Scientist: The target is a nuclear transport factor 2 family protein from Xanthomonadaceae.

Target sequence: MSAVPLPSRHSETKLRRLNSEYVEAFLNSDVDWYERHLASDFRCILPDGSLIDRARFLAETRQAAGMKAFDVEDVTVQFEGDTAIVQARTVYEKADGGRGQSLYTDVWIGRDGRWQALLAHITAVSAGS

Starting nanobody, numbered sequentially along the chain: QVQLVESGGGLVQAGGSLRLSCAASGFTFSKKAMHWYRQAPGKEREWVAAIYTGGGGTHYADSVKGRFTISRDNAKNTVYLQMNSLKPEDTAVYYCNVKAVDDEATLRSYWGQGTQVTVSA

The predicted pose of the binder on its target:
């Protein structure tokens, strides 16, 4: 558990890098990175509303067939005690050549002397409706 | 600084073969998935193949499956695309691609300049 009650510039810089690395690891199927940075009780809510646990998330990452490019925009970081909330937009290329996007909220916790991802929540944006 | 340099393109008759190479530098190559894309004149860039690290294996677009083979040599920081049974429809500029976090903690998509493949009937 972190003993720091207020955010600092170094903490925000750390979380912004972790966020970028999280996305990079997903795009590269870097399961080792996730094994080091996901909390044991990590869960992910997918764009279709389904909830998957750490084991399923790692399995999906390992089988990263058909992965397409993401760009990440509009990253914000909020701190509340030992918790950090990272929000951002992913922008990707749809099959028809148009742009798609999703918003995500990731919850990180200070646990065992390091930041660990606890929850990822991805919402599809219906801009292509 | 991430750099990707494709080579091995050229003119080949239908049914022939070419092997493309992409030399990479500026990142930890062995930890990154590498991709090939192609772009034919007047068409959008399309994904062709990917090679992942660990258990992720290799993946191919349906249009090239069984004819193209992606491989990598981590000691040489090089990804390859072996293209067999080439068809005129394979004519395109071929690009390799990697996604990596840069020094400013921003995830970037990096592209090479491309190599032209022309398949004559």
């Amino acid at each position: 558990m972190s003993a720091v009650p207020l955010p600092s510039r170094h903490s925000e810089t750390k979380l912004r890098r972790l966020n970028s690395e999280y996305v990079e690891a997903f795009l590269n199927s870097d399961v080792d990175w996730y094994e080091r940075h996901l909390a044991s009780d990590f869960r992910c809510i997918l764009p279709d509303g389904s909830l998957i646990d750490r084991a399923r998330f790692l399995a999906e990452t390992r089988q990263a067939a058909g992965m397409k490019a993401f760009d990440v925009e509009d990253v914000t970081v909020q701190f509340e005690g030992d918790t950090a909330i990272v929000q951002a937009r992913t922008v990707y290329e749809k099959a028809d050549g148009g742009r798609g996007q999703s918003l995500y909220t990731d919850v990180w916790i200070g646990r065992d002397g390091r930041w660990q991802a606890l929850l990822a929540h991805i919402t599809a944006v219906s801009a292509g409706s | 600084q991430v750099q990707l340099v494709e080579s091995g393109g050229g003119l080949v008759q239908a049914g022939g073969s070419l092997r493309l190479s992409c030399a990479a530098s500026g990142f930890t190559f062995s930890k990154k998935a590498m991709h090939w894309y192609r772009q034919a004149p007047g068409k959008e860039r399309e994904w062709v193949a990917a090679i992942y690290t660990g258990g992720g294996g290799t993946h191919y677009a349906d249009s090239v499956k069984g004819r193209f083979t992606i491989s990598r040599d981590n000691a040489k920081n090089t990804v390859y695309l072996q293209m067999n049974s080439l068809k005129p429809e394979d004519t395109a500029v071929y690009y390799c691609n990697v996604k990596a976090v840069d020094d400013e903690a921003t995830l970037r998509s990096y592209w090479g300049q491309g190599t032209q493949v022309t398949v004559s009937a």

Colleague: The structures and binding effects are all model predictions, so experiments might show something different.

Scientist: With the starting nanobody as the reference, what does L107->F in CDR3 do?

Colleague: Predicted binding is reduced. The binder's L107 rests against V23 and E24 on a target helix, and with phenylalanine the complex cannot be placed reliably. A rigid aromatic ring may fit that spot less well than a branched aliphatic chain.

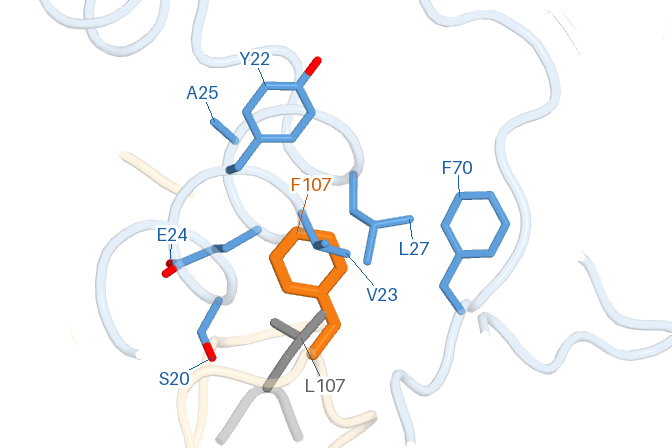
L107->F overlaid on the reference pose near target V23 and E24, with the old side chain gray, the new one orange and target residues blue. These views use one predicted model apiece and draw its polar contacts as dashes; the description keeps to bonds found in a majority of the models.

Scientist: And L107->K?

Colleague: That variant is a poorer predicted binder, with an uncertain pose. Lysine could in principle pair with the target's E24, but it probably makes a poor substitute for leucine against the nonpolar V23.

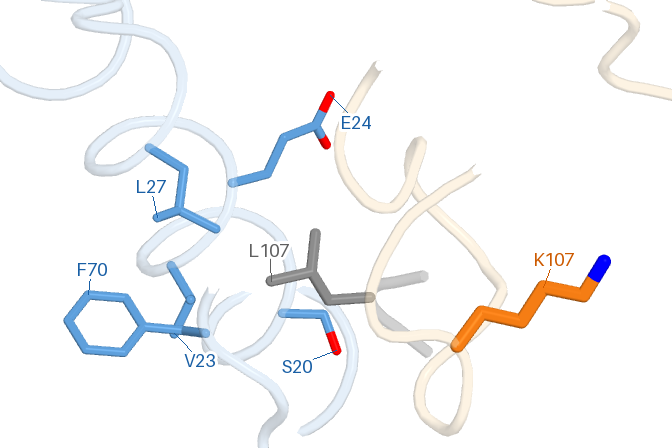
L107->K overlaid near target V23, E24 and L27.

Scientist: What about K32->E in CDR1, with Y52->F and T53->R in CDR2?

Colleague: The modelled interface deteriorates, and no dependable pose emerges. In the reference, K32 forms a salt bridge with target E24, Y52 lies against target N28, S29 and A64, and T53 grazes N28. Glutamate would turn that salt bridge into repulsion, a plausible cause, though the swaps aren't separated.

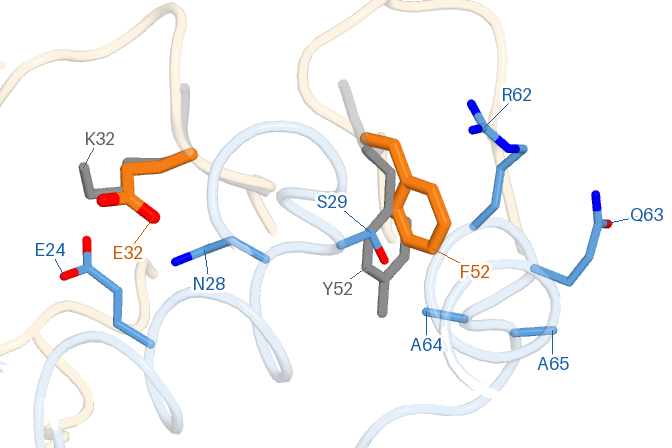
Y52->F and K32->E overlaid near target E24, N28 and A64.

Scientist: Suppose we combine Y52->K with D102->E and L107->N in CDR3.

Colleague: Predicted binding is reduced, and the placement is unreliable. The binder's D102 only brushes target R17, and glutamate keeps its charge. Losing the tyrosine ring and the leucine seems more consequential, since both provide packing surface.

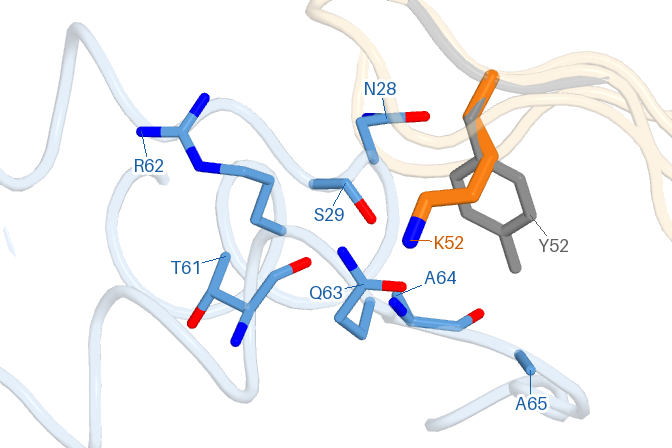
Y52->K overlaid near target N28, S29 and A64.

Scientist: What does L107->N do alone?

Colleague: It gives a poorer predicted binder, again without a trustworthy pose. Asparagine is roughly leucine's shape but polar, which suggests that the contact with target V23 depends on a hydrophobic side chain.

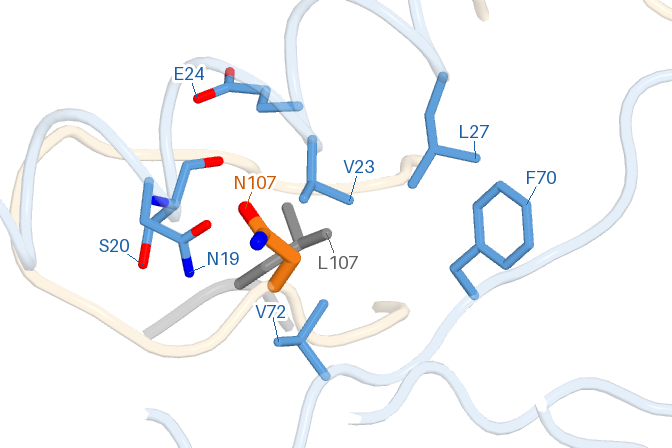
L107->N overlaid near target V23, E24 and L27.

Scientist: How about Y52->W, G55->Y and L107->A?

Colleague: The modelled interface deteriorates, leaving the pose in doubt. CDR2 gains bulk, including where G55 skims target R62 and Q63, while alanine removes most of the side chain that meets target V23. Either crowding or lost packing could be responsible.

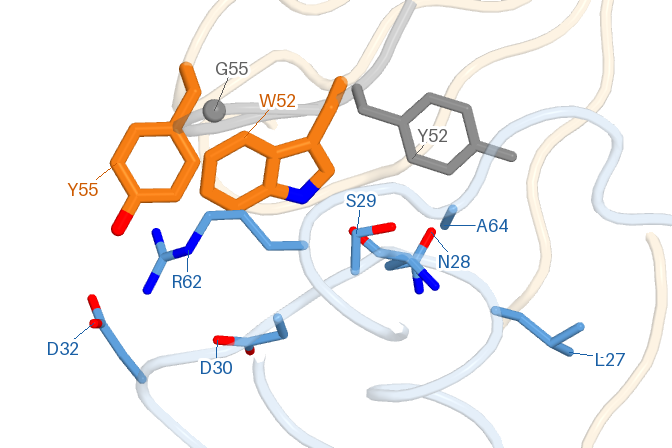
Y52->W and G55->Y overlaid near target N28, S29 and R62.

Scientist: And V101->I, T106->D and L107->Y, all in CDR3?

Colleague: Predicted binding is reduced, with no settled placement. The binder's V101 nestles against target S20, E21 and E24, while T106 hardly reaches S20. Tyrosine at 107 may share phenylalanine's problem, but enlarging V101 or adding an acid near those glutamates could also matter.

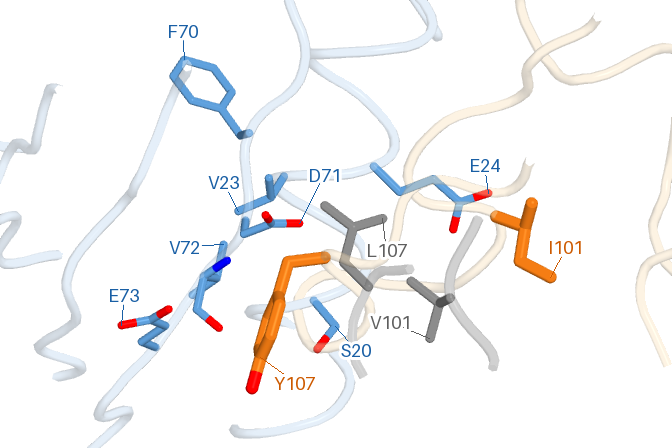
L107->Y and V101->I overlaid near target S20, V23 and E24.

Scientist: What happens with G55->D in CDR2?

Colleague: The modelled interface improves, and this variant becomes the reference. Glycine lightly touches target R62 and Q63, and aspartate just reaches R62. A negative charge near arginine may help, but no salt bridge appears, so the contacts explain little.

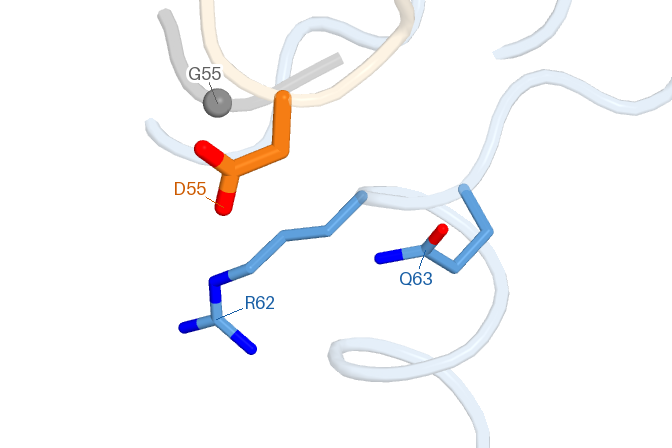
G55->D beside target R62 and Q63.

Scientist: What about Y52->N, A105->D and T106->P?

Colleague: That is a much poorer predicted binder, and its pose is unresolved. The binder's A105 sits against target R17 and makes a backbone hydrogen bond to S20. Aspartate there, or proline next door, might distort this part of CDR3, while CDR2 also loses its ring at 52.

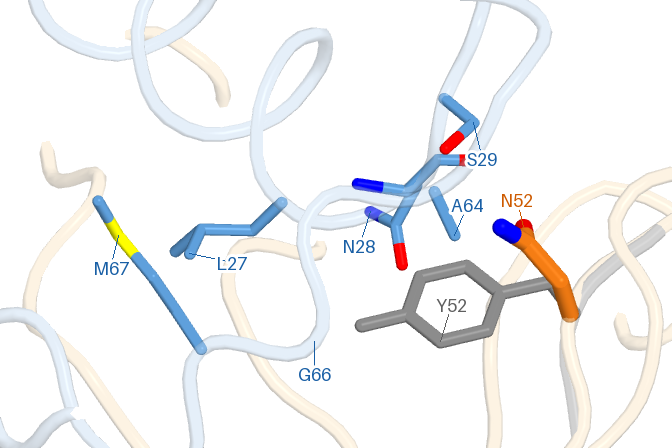
Y52->N overlaid near target N28, S29 and A64.

Scientist: And Y52->I, D102->G and A105->G?

Colleague: Predicted binding is improved, so all three enter the reference. I52 meets target S29 and A65, where tyrosine met N28, S29 and A64. The binder's A33 also gains contact with A65, and its K31 with target D30. G105 keeps the backbone hydrogen bond to target S20, although positions 102 and 103 lose theirs to R17. Isoleucine may suit the alanine surface and the glycines may let CDR3 relax, but no swap can be credited individually.

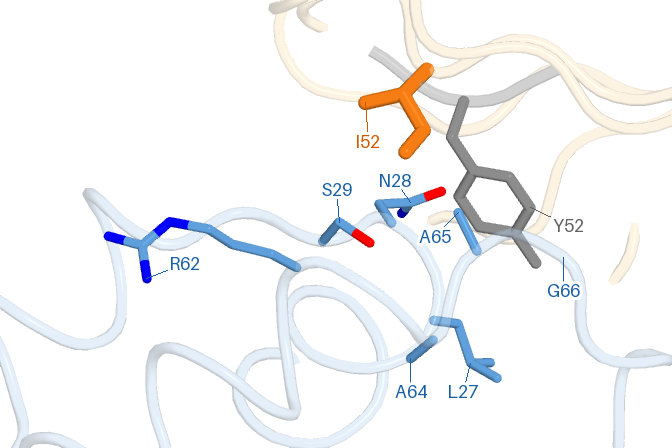
Y52->I near target S29, A64 and A65.

Scientist: From there, what do K32->F, E104->P and L107->A do?

Colleague: The modelled interface deteriorates sharply, with no reliable pose. Phenylalanine cannot keep K32's salt bridge to target E24, and alanine gives up much of L107's reach toward target S20, V23 and E24. The binder's E104 scarcely touches target R17, though proline could constrain the loop.

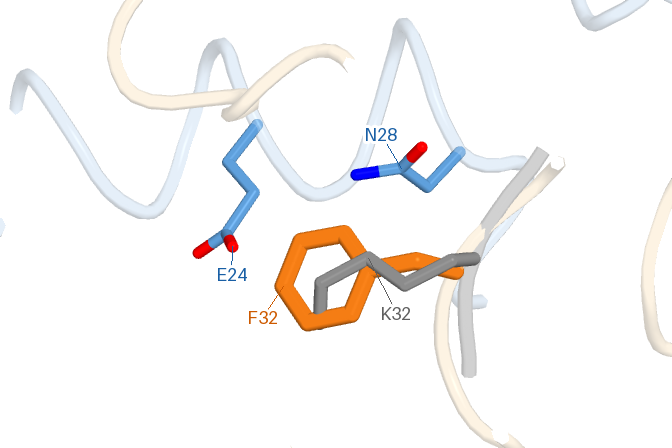
K32->F overlaid near target E24 and N28.

Scientist: How does L107->N alone fare in this reference?

Colleague: Predicted binding is greatly reduced, and the placement becomes uncertain. Leucine's hydrophobic contact with the target helix seems to remain important after the changes in both loops.

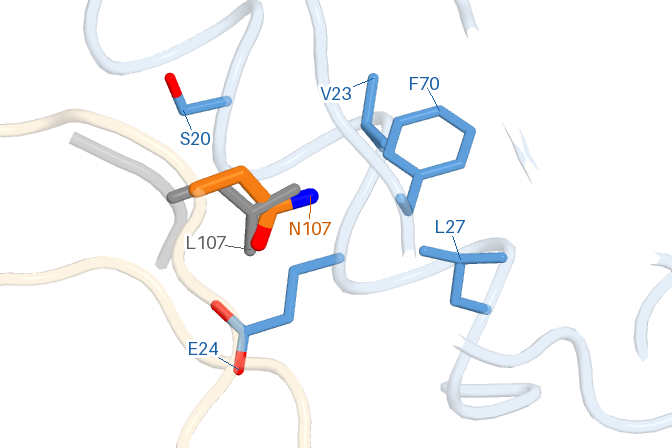
L107->N near target S20, V23 and E24.

Scientist: What about K99->Y and L107->M in CDR3?

Colleague: This variant is a far poorer predicted binder, lacking a dependable pose. The binder's K99 lies along target L27, A69 and F70, hydrogen-bonds to F70's backbone and forms a salt bridge with D71. Tyrosine cannot reproduce that flexible chain with a charged tip. Methionine stays hydrophobic, but its effect isn't isolated.

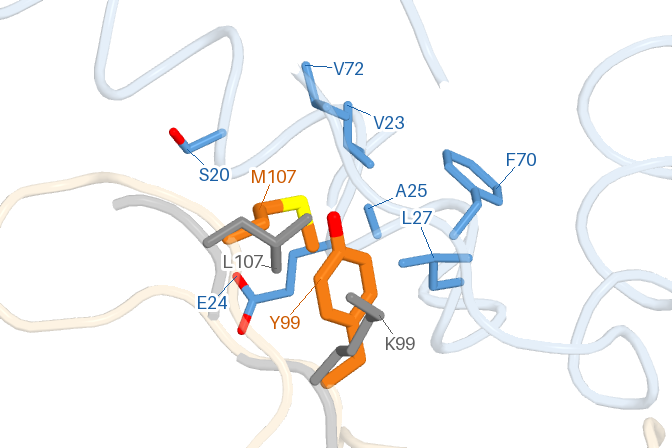
K99->Y and L107->M overlaid near target V23, L27 and F70.

Scientist: And T53->P in CDR2?

Colleague: The modelled interface improves, making this the new reference. Threonine has no steady target contact by this point, whereas proline rests on target N28. The pose shifts, bringing the binder's H35 against target A69 and its framework W47 against A69 and E93. The binder's K32 loses contact with N28, and K31 leaves both target D30 and the like-charged R36. Proline may shape CDR2 in a way that favors this seating.

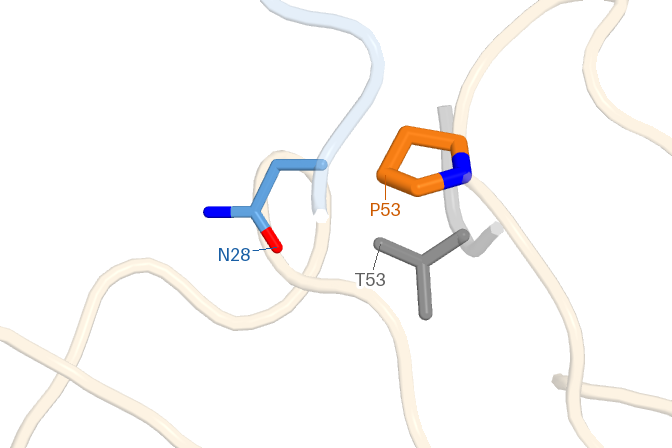
T53->P beside target N28, with the old binder laid onto the new pose.

Scientist: What if we revert position 55 with D55->G?

Colleague: Predicted binding is greatly reduced. Aspartate only skims target R62 and Q63, and glycine makes no lasting contact. Such light contacts don't explain so large an effect. Longer-range attraction or a more restrained loop might, and either would fit the earlier gain from G55->D.

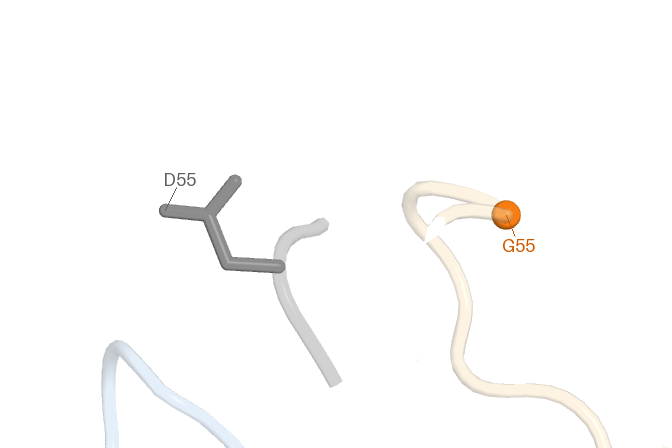
D55->G with the old binder laid onto the new pose and no target residue close enough to draw.

Scientist: How about H35->Y in CDR1 with P53->W?

Colleague: The modelled interface deteriorates markedly. Tyrosine keeps histidine's contact with target A69 and adds K68, while tryptophan meets target S29 and D30 instead of N28. The larger rings find partners, but they may disturb the fit, and any loop shaping by proline is gone.

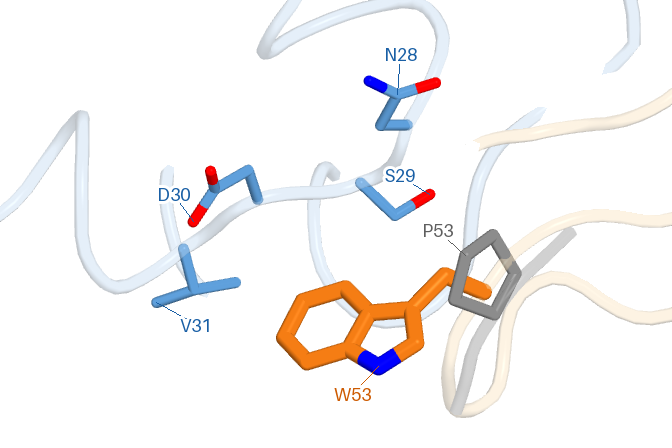
P53->W near target N28, S29 and D30.

Scientist: And A100->L with D103->E in CDR3?

Colleague: The pair makes a better predicted binder and is carried into the reference. Leucine, like alanine, only brushes target E24. Position 103 has regained its backbone hydrogen bond to target R17 by now, and glutamate keeps it. These similar contacts don't reveal why the variant gains or which swap matters.

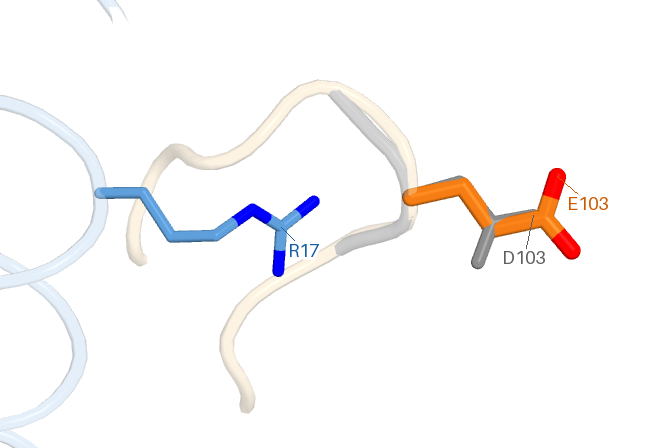
D103->E beside target R17.

Scientist: What does G105->S do?

Colleague: Predicted binding is essentially unchanged, so the reference keeps glycine. Serine preserves the backbone hydrogen bond to target S20. Elsewhere, the binder's I52 gains contact with target N28, while E103 loses its bond to R17, changes that may offset each other.

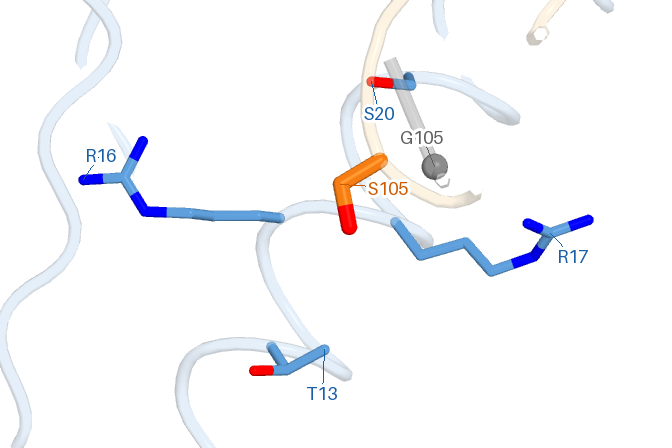
G105->S near target R17 and S20.

Scientist: Which design comes out best overall?

Colleague: The one carrying Y52->I, T53->P, G55->D, A100->L, D102->G, D103->E and A105->G. It is a far better predicted binder than the start, with a confidently modelled interface.

Its sequence: QVQLVESGGGLVQAGGSLRLSCAASGFTFSKKAMHWYRQAPGKEREWVAAIIPGDGGTHYADSVKGRFTISRDNAKNTVYLQMNSLKPEDTAVYYCNVKLVGEEGTLRSYWGQGTQVTVSA

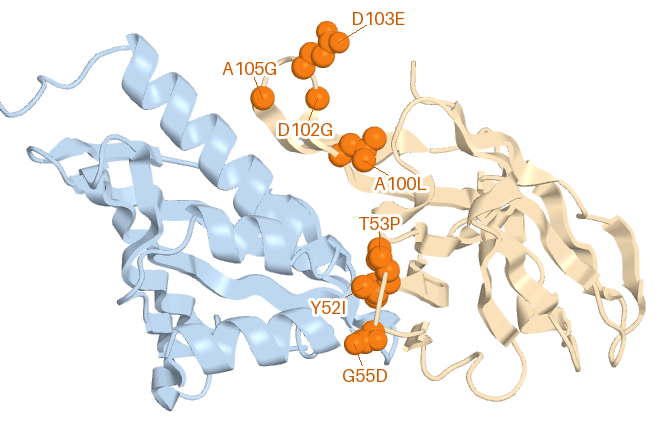
The final complex, with the target pale blue, the binder pale orange and side chains that differ from the start as orange spheres.

Scientist: So what does this target want from a binder?

Colleague: Along the target helix, the predictions favor aliphatic side chains, with the binder's L107 against V23 and E24 and its V101 against S20, E21 and E24. CDR3 positions 102, 103 and 105 add backbone hydrogen bonds to target R17 and S20, with glycine or serine suiting 105. The best design also keeps lysines at 32 and 99, paired with target E24 and D71, although neither is swapped alone.

In CDR2, single swaps support proline at 53, against target N28, and aspartate at 55, near target R62. Isoleucine at 52, which ends up against target A64, has support only in combination. The binder's A33 makes a backbone hydrogen bond to N28 and its H35 and H59 meet target A69 and K68, while framework W47, Y37 and D62 extend the interface across target A69, E93 and A95.

The predictions argue most clearly against aromatic, charged or polar replacements for L107, and against glycine at 55. With less certainty, they discourage removing either lysine or putting large rings at 35 and 53 together.